User: The target is a PIN domain-containing protein from Candidatus Lokiarchaeota, possibly just one domain of it, and the binder is a nanobody, numbered sequentially along its chain.

Target: MIKIDASSFIYSIKMDWIKVLKELYEDLIITSSVHQEVILNGKFKGKPDAFIGEKLIKKYDIKIHDVEKNSEVEMGLGEGETDTILNAIKLKCSCLIDDKKAIRIAESFDLQVFSVPISLLDAFKHQKINDGKFEKFFQKWIIAAHPSYEDIFLIKKSKELMSE

Starting design: QVQLAESGGGLVQPGGSLRLSCSASGGLFNANFFGWYRQAPGKQRELVASISVGVREVTNYADSVKGRFTISRDNVEKRVYLEMNNLKPEDTAVYYCNAIRPFNEYWGQGTQVTVSS

The two are predicted to dock like this:
Amino acid sequence: MIKIDASSFIYSIKMDWIKVLKELYEDLIITSSVHQEVILNGKFKGKPDAFIGEKLIKKYDIKIHDVEKNSEVEMGLGEGETDTILNAIKLKCSCLIDDKKAIRIAESFDLQVFSVPISLLDAFKHQKINDGKFEKFFQKWIIAAHPSYEDIFLIKKSKELMSE
Amino acid sequence: QVQLAESGGGLVQPGGSLRLSCSASGGLFNANFFGWYRQAPGKQRELVASISVGVREVTNYADSVKGRFTISRDNVEKRVYLEMNNLKPEDTAVYYCNAIRPFNEYWGQGTQVTVSS
Repeated sequence: MIKIDASSFIYSIKMDWIKVLKELYEDLIITSSVHQEVILNGKFKGKPDAFIGEKLIKKYDIKIHDVEKNSEVEMGLGEGETDTILNAIKLKCSCLIDDKKAIRIAESFDLQVFSVPISLLDAFKHQKINDGKFEKFFQKWIIAAHPSYEDIFLIKKSKELMSE
Repeated sequence: QVQLAESGGGLVQPGGSLRLSCSASGGLFNANFFGWYRQAPGKQRELVASISVGVREVTNYADSVKGRFTISRDNVEKRVYLEMNNLKPEDTAVYYCNAIRPFNEYWGQGTQVTVSS
């Protein structure tokens, strides 16, 4: 079971990564705030990712969870990120988050946090993808997310740890 | 505060054993990967052992330590261990605990292991 944040969901749609996430984590969940942002608002703006994402939600049975709006918890994050973290705390499940500020906050609550590139490493380590597929999806991530050189280097270094 | 802290280093005779411990605070125990590295004087830091924390744990070892060293995680104590057996003089180094989160890498301060007759 994994809760997927808005940017991680968008990147996974762009990369054609949702199938592998389903194979790794089985239960994929987004909050109603993430669904509103990525699907409903995205369709209104004509974004291709929104139409593709809507089909993928149905195809892979991605669950949409309503989260009670609660102003008592202030994290300095967007509503979708806050709702994702709060829902994961309640369910004691992992998060897929790519926003660095949101990652730090989720980790302060003792949550298991993945980013999209970390999920690539997890898929490789668990033999869901081979070395060639890892490289293919890694390049797709670079195109989708435009990561820093340091972020790219960290993932490459981490993969070498797994190959030793 | 987010920290790694190593302990358990010391002086040991060849053939002896040590157990290194790495405490992970501030949620670091949920890091995706842990590693033990070592650095001998005048040499580059090298990977000794690693453990991935995902759907299931997977361990890897440098060839020079396979069969002698064991990496493990203890969920109760929130510690990562390196069990070192049949120690040799060439195992003498500073040993560092490492953790990798989605976009950050963390290191401990290091603990000295000296294998000497």

How does the nanobody sit?

Advisor: Its CDR3 loop lies against the target's I103, E107, V113, F114 and I118. CDR1 hydrogen-bonds to the target backbone at D110 and V113, CDR2 meets K125 and H126, and framework side chains cover the target's L161. All structures and outcomes here are computed predictions, with nothing measured.

User: The binder's P102, in CDR3, nestles among the target's I103, V113, F114, S115 and I118. What does P102Y do?

Advisor: The mutant ranks far lower, and no reliable binding pose emerges. Tyrosine is probably too large for this snug site, and the loop also loses proline's rigidity.

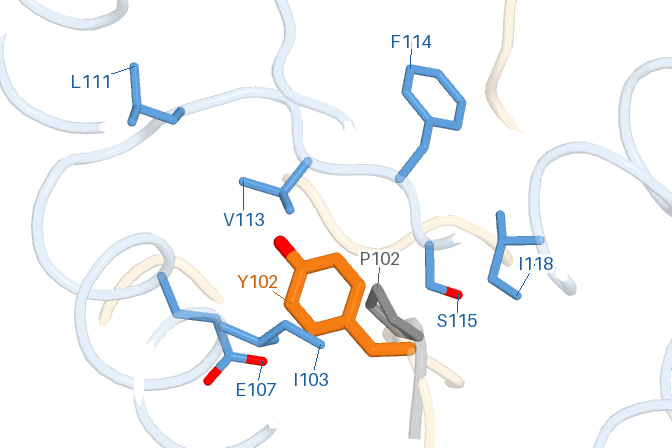
P102Y near the target's I103, V113, F114 and I118, with the old side chain gray, the new one orange and target residues blue. These views use one predicted model apiece and draw its polar contacts as dashes; only those that persist from model to model count as bonds in the text.

User: In CDR2, G54 only grazes the target's F114 and D122. How about G54T?

Advisor: It ranks about level with the start, so glycine stays. Threonine rests against both residues and hydrogen-bonds to D122, but the binder's K78 loses its salt bridge to the target's D110. The changes may offset each other.

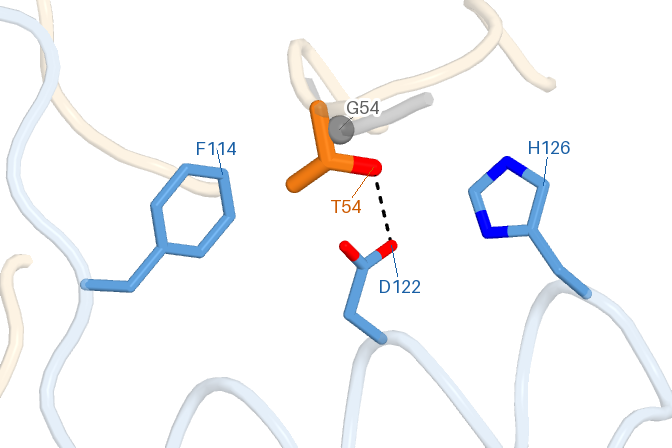
G54T with the target's F114, D122 and H126.

User: CDR3's F103 spreads across the target's D98, K100, I103, S115, P117 and D151. What happens with F103I?

Advisor: This replacement is predicted to boost binding, and the mutant becomes the best design so far. Isoleucine covers a tighter patch, the target's K100, I103 and R104, although the K78 salt bridge and P102's contact with the target's S115 disappear. A compact hydrophobic group may suit that helix better than a ring lying beside aspartates.

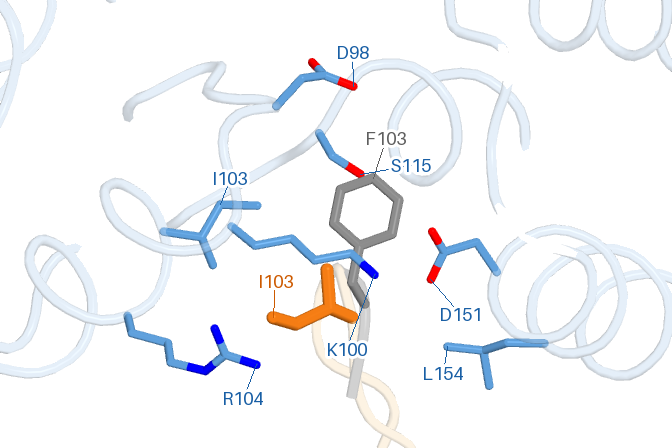
F103I with the target's D98, K100, I103, R104 and D151.

User: Building on that, take N32W with R56Q. CDR1's N32 hydrogen-bonds to the target's V113 backbone and touches I118, while the backbone of CDR2's R56 bonds to H126.

Advisor: The modelled interaction gets much weaker. Tryptophan reaches the target's F114, I118 and L121 but gives up the backbone bond, and the binder's F33 loses its hold on I118, L121 and M162. Glutamine hardly meets H126. Crowding by tryptophan is plausible, though the replacements aren't separated.

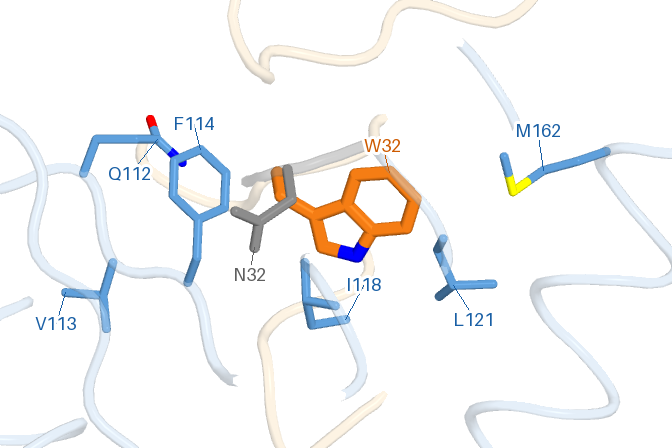
N32W with the target's V113, F114, I118 and L121.

User: CDR2's S52 sits by the target's K125. Does S52T matter?

Advisor: The ranking is essentially unchanged, so it isn't kept. Threonine also leans on K125, and the binder's F33 slips off the target's I118 and L121. The extra methyl seems to bring no net benefit.

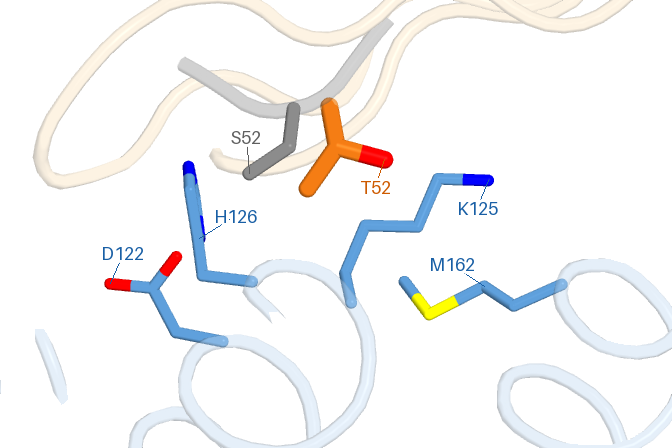
S52T with the target's D122, K125 and H126.

User: What about P102L plus E105L in CDR3? The proline fills its hydrophobic site, and E105 forms a salt bridge with the target's K157.

Advisor: The pair is predicted to destabilize the complex severely, leaving no trustworthy pose to inspect. Losing proline is suspect, given P102Y, but this mutant cannot apportion the blame.

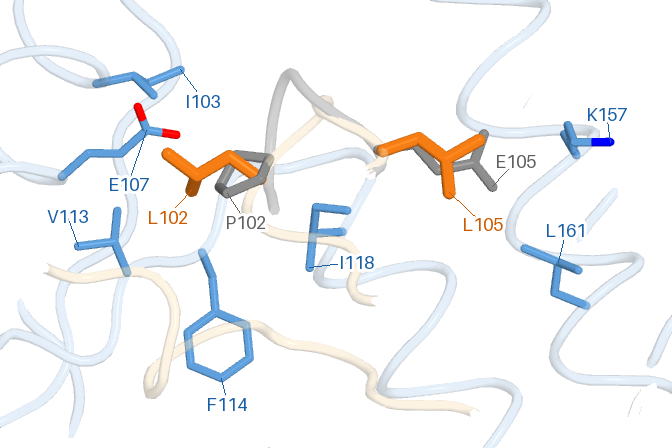
P102L and E105L with the target's V113, F114, I118, K157 and L161.

User: CDR2's V55 touches the target's Y25, and CDR3's N104 just brushes L154. How do V55Y and N104E fare?

Advisor: Predicted binding holds about steady, and neither is adopted. Tyrosine lies against the target's L24 and E26, hydrogen-bonding to the latter, while glutamate pairs with the target's R104. Such polar contacts may barely repay the cost of shedding water.

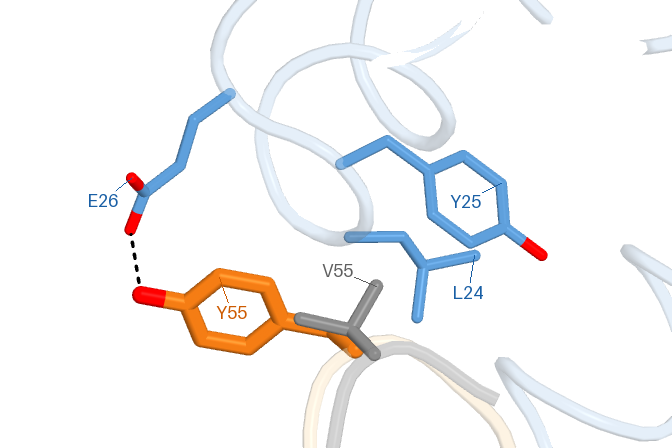
V55Y with the target's L24, Y25 and E26.

User: CDR3's R101 lies along the target's E107 and forms a salt bridge with it. Suppose R101H comes with N104L, replacing the asparagine near the target's L154.

Advisor: That mutant is predicted to bind far worse. Histidine scarcely reaches E107, and leucine settles on the target's K100 and R104. The nanobody shifts, making new hydrogen bonds but breaking those from N30 and N32 to the target backbone. The salt bridge may have been holding the pose.

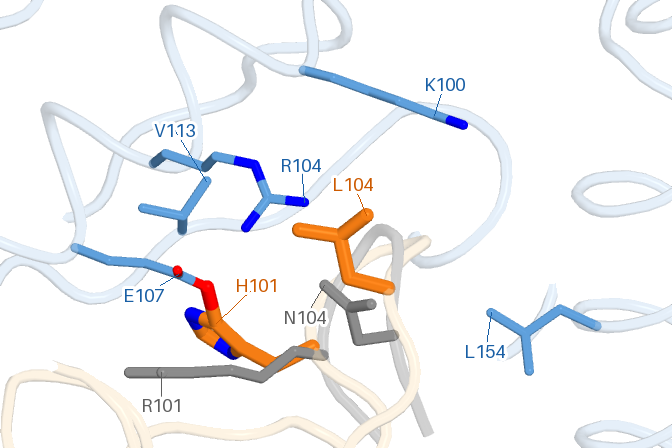
R101H and N104L with the target's K100, R104, E107 and L154.

User: And R101H alone, replacing that same partner of the target's E107?

Advisor: It too ranks far lower, with no dependable pose, so this replacement is damaging by itself. Histidine is shorter and mostly uncharged, which probably makes it a poor partner for the glutamate.

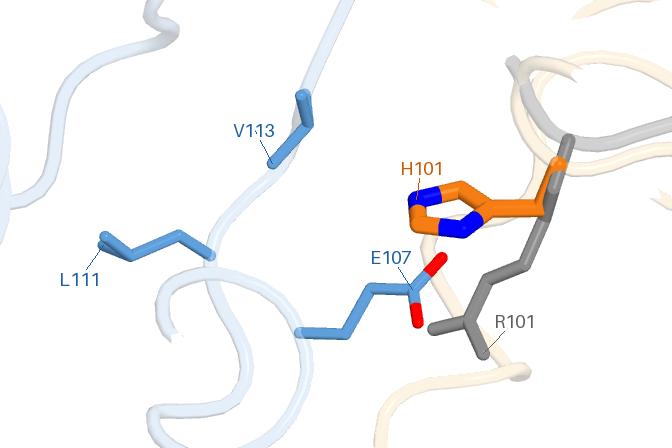
R101H with the target's E107, L111 and V113.

User: Consider G54V and I103T. The glycine skims the target's F114 and D122, and the binder's I103 rests on the target's K100, I103 and R104.

Advisor: Together they are predicted to diminish binding sharply. Valine contacts F114, D122 and H126, while threonine retains only K100. Lost hydrophobic packing at binder position 103 is a likely cause, though valine beside an aspartate could also cost something.

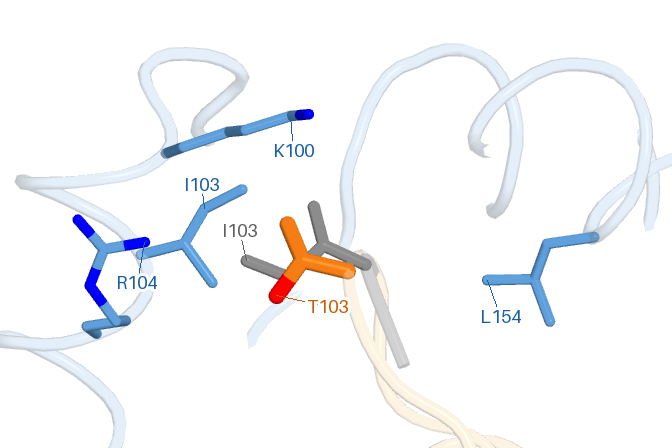
I103T with the target's K100, I103, R104 and L154.

User: CDR2's S50 hydrogen-bonds to the target's K125, and R101 pairs with E107. What comes of S50K with R101L?

Advisor: The modelled interaction gets weaker. Lysine touches the target's M162 and bonds to its backbone, but brings a positive charge close to K125. Leucine makes only faint contacts and cannot form the salt bridge. Either electrostatic change could be responsible.

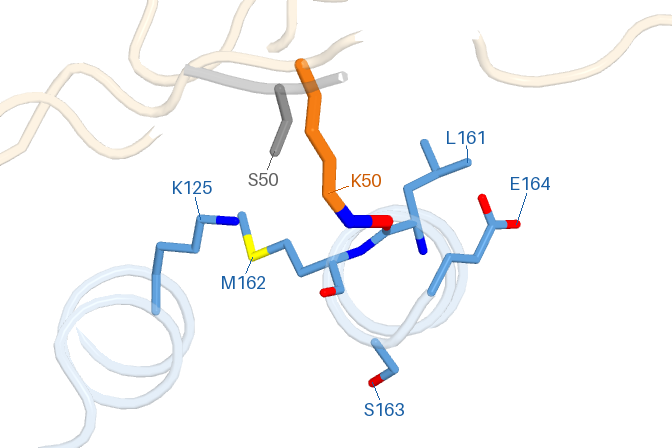
S50K with the target's K125, L161 and M162.

User: What does P102L do by itself, where proline meets the target's I103, V113, F114 and I118?

Advisor: Predicted binding is much worse, again without a credible pose. Being hydrophobic is apparently not enough here. This also suffices to explain the earlier double mutant, leaving the effect of E105L unknown.

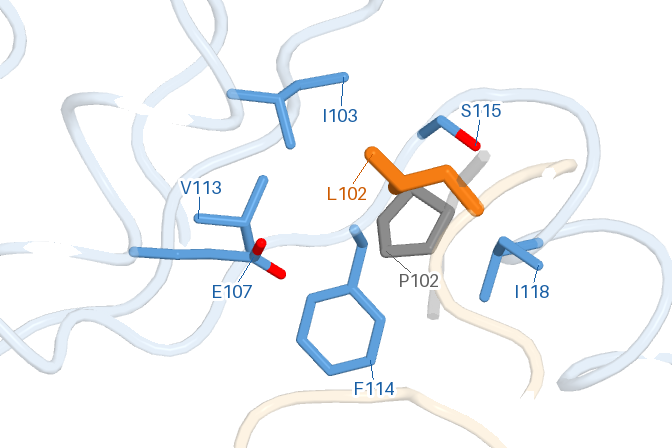
P102L with the target's I103, V113, F114 and I118.

User: CDR1's G27 is barely in reach of the target's D110, as G54 is of F114 and D122. How about G27N and G54R?

Advisor: The mutant ranks lower. Asparagine touches D110 and bonds to the target's E107 backbone. Arginine forms a salt bridge with D122 and reaches L24, Y25 and H126, while the binder's V55 loses Y25. These mostly added contacts don't explain the decline.

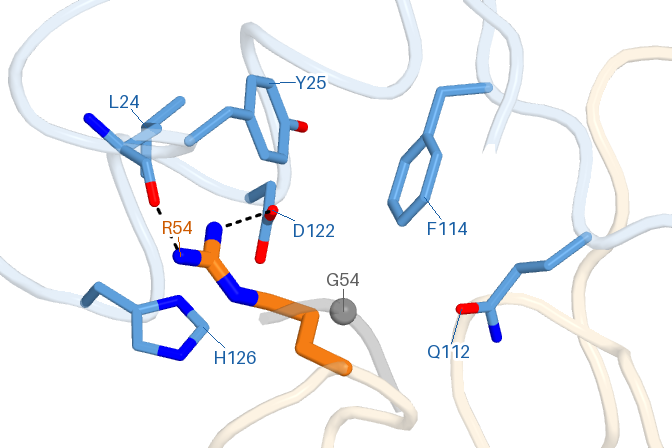
G54R with the target's L24, Y25, D122 and H126.

User: R56 bonds through its backbone to the target's H126. What follows from R56H?

Advisor: The modelled interaction stays about as strong, and arginine is retained. Histidine makes the same bond, as one might expect when the main chain supplies it.

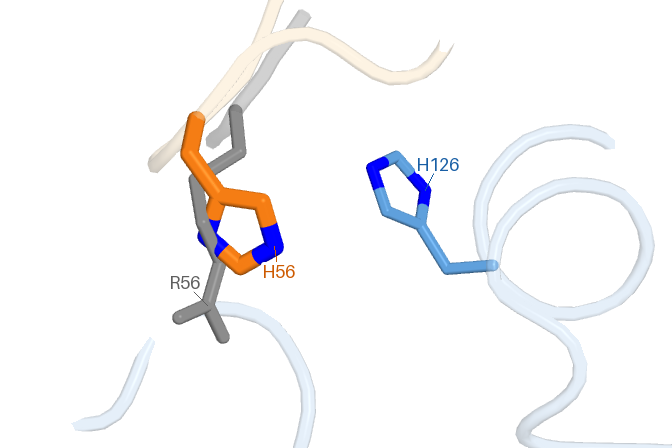
R56H with the target's H126.

User: What if P102N puts a small polar residue where proline meets the target's I103, V113, F114 and I118?

Advisor: It is predicted to destabilize the complex greatly. Asparagine hydrogen-bonds to the target's E107 and the backbone of V113 and S115, but the pose moves, and the binder's N30 and N32 lose their bonds to the target backbone. With aromatic, aliphatic and polar substitutes all faring badly, proline's shape and rigidity seem to be what counts.

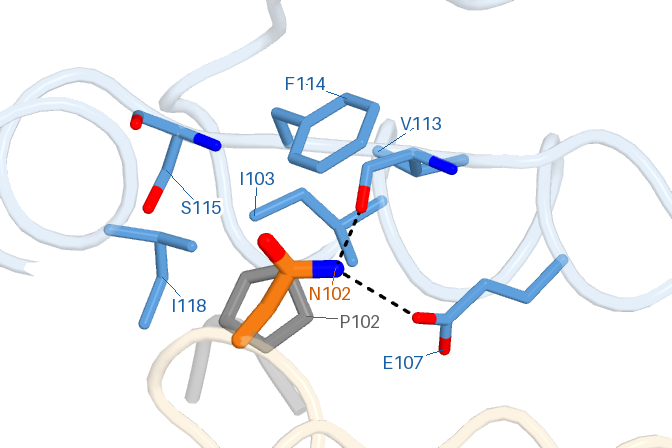
P102N with the target's E107, V113, F114, S115 and I118.

User: CDR1's F33 lies on the target's I118, L121, D122 and M162, and CDR2's V53 hardly touches Q112. What about F33Y with V53Q?

Advisor: The pair is predicted to diminish binding. Tyrosine hydrogen-bonds to D122 and keeps L121 and M162 but leaves I118, while glutamine bonds to Q112. The hydroxyl may pull the ring from its hydrophobic seat, although neither replacement is tested alone.

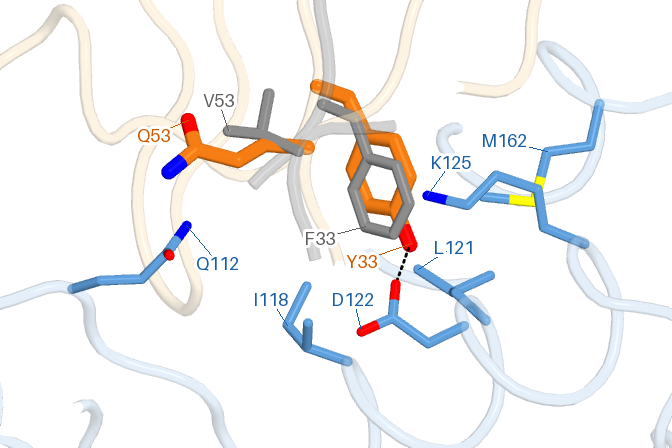
F33Y and V53Q with the target's Q112, I118, L121, D122 and M162.

User: Take G54S with E105I. The glycine lightly meets the target's F114 and D122, and the glutamate pairs with K157.

Advisor: This mutant ranks far higher and is now the best design so far. Isoleucine trades the salt bridge for packing against the target's L154, K157 and L161, while serine makes only light contacts. The binder's Y37 gains a hydrogen bond to the target's L161 backbone, and V53's backbone gains one to Q112. Covering the leucines plausibly helps, but the credit belongs to the pair.

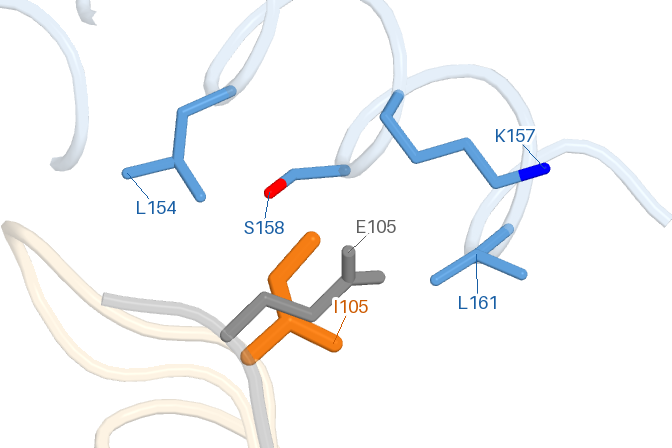
E105I with the target's L154, K157, S158 and L161.

User: In that design, S52 only skirts the target's K125 and H126, and N104 does the same at L154. What do S52A and N104R do?

Advisor: They are predicted to stabilize the complex, and both are kept. Neither new side chain makes much contact, though the binder's F33 now packs against the target's I118 and D122. The effect may be indirect, and the contacts don't reveal which replacement matters.

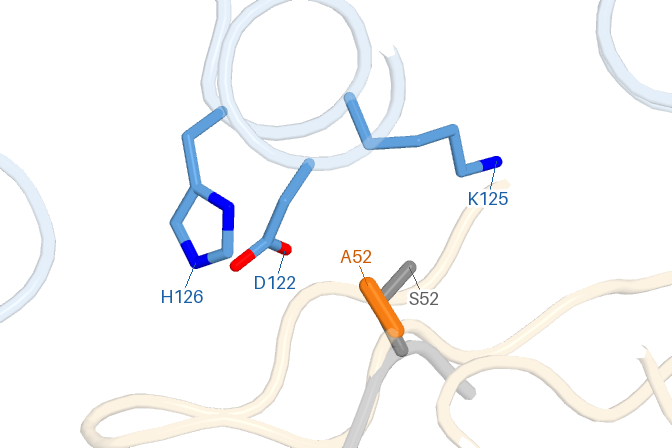
S52A with the target's D122, K125 and H126.

User: Which design is best overall, and what does this target want?

Advisor: That last mutant, carrying S52A, G54S, F103I, N104R and E105I. It ranks far above the start, with a confidently modelled interface.

Final design: QVQLAESGGGLVQPGGSLRLSCSASGGLFNANFFGWYRQAPGKQRELVASIAVSVREVTNYADSVKGRFTISRDNVEKRVYLEMNNLKPEDTAVYYCNAIRPIRIYWGQGTQVTVSS

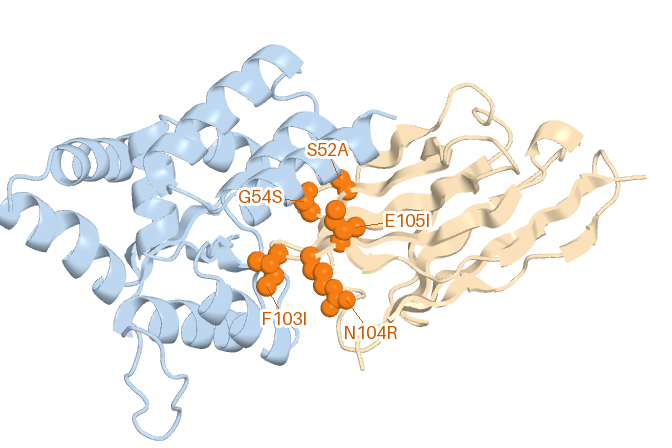
The final complex, with the target pale blue, the binder pale orange and the side chains that differ from the start as orange spheres.

The predictions favor a CDR3 with proline at 102, seated among the target's I103, V113, F114 and I118, and arginine at 101 to pair with E107. They prefer isoleucine to phenylalanine at binder position 103. Isoleucine at 105, over the target's L154 and L161, is favored together with serine at 54.

Around this core, they support keeping the binder's N30 and N32 bonded to the target backbone, F33 on the target's I118, L121 and M162, and a small, neutral hydrogen-bonding residue at 50 facing K125, though that evidence comes from paired replacements and recurring contacts. Binder positions 52, 55, 56 and 104 appear more tolerant.

The clearest things to avoid are replacing P102 and breaking R101's salt bridge. Bulk at binder position 32, a polar residue at 103 and positive charge at 50 also look risky. Extra hydrogen bonds alone do not reliably improve predicted binding, especially when the nanobody shifts to make them.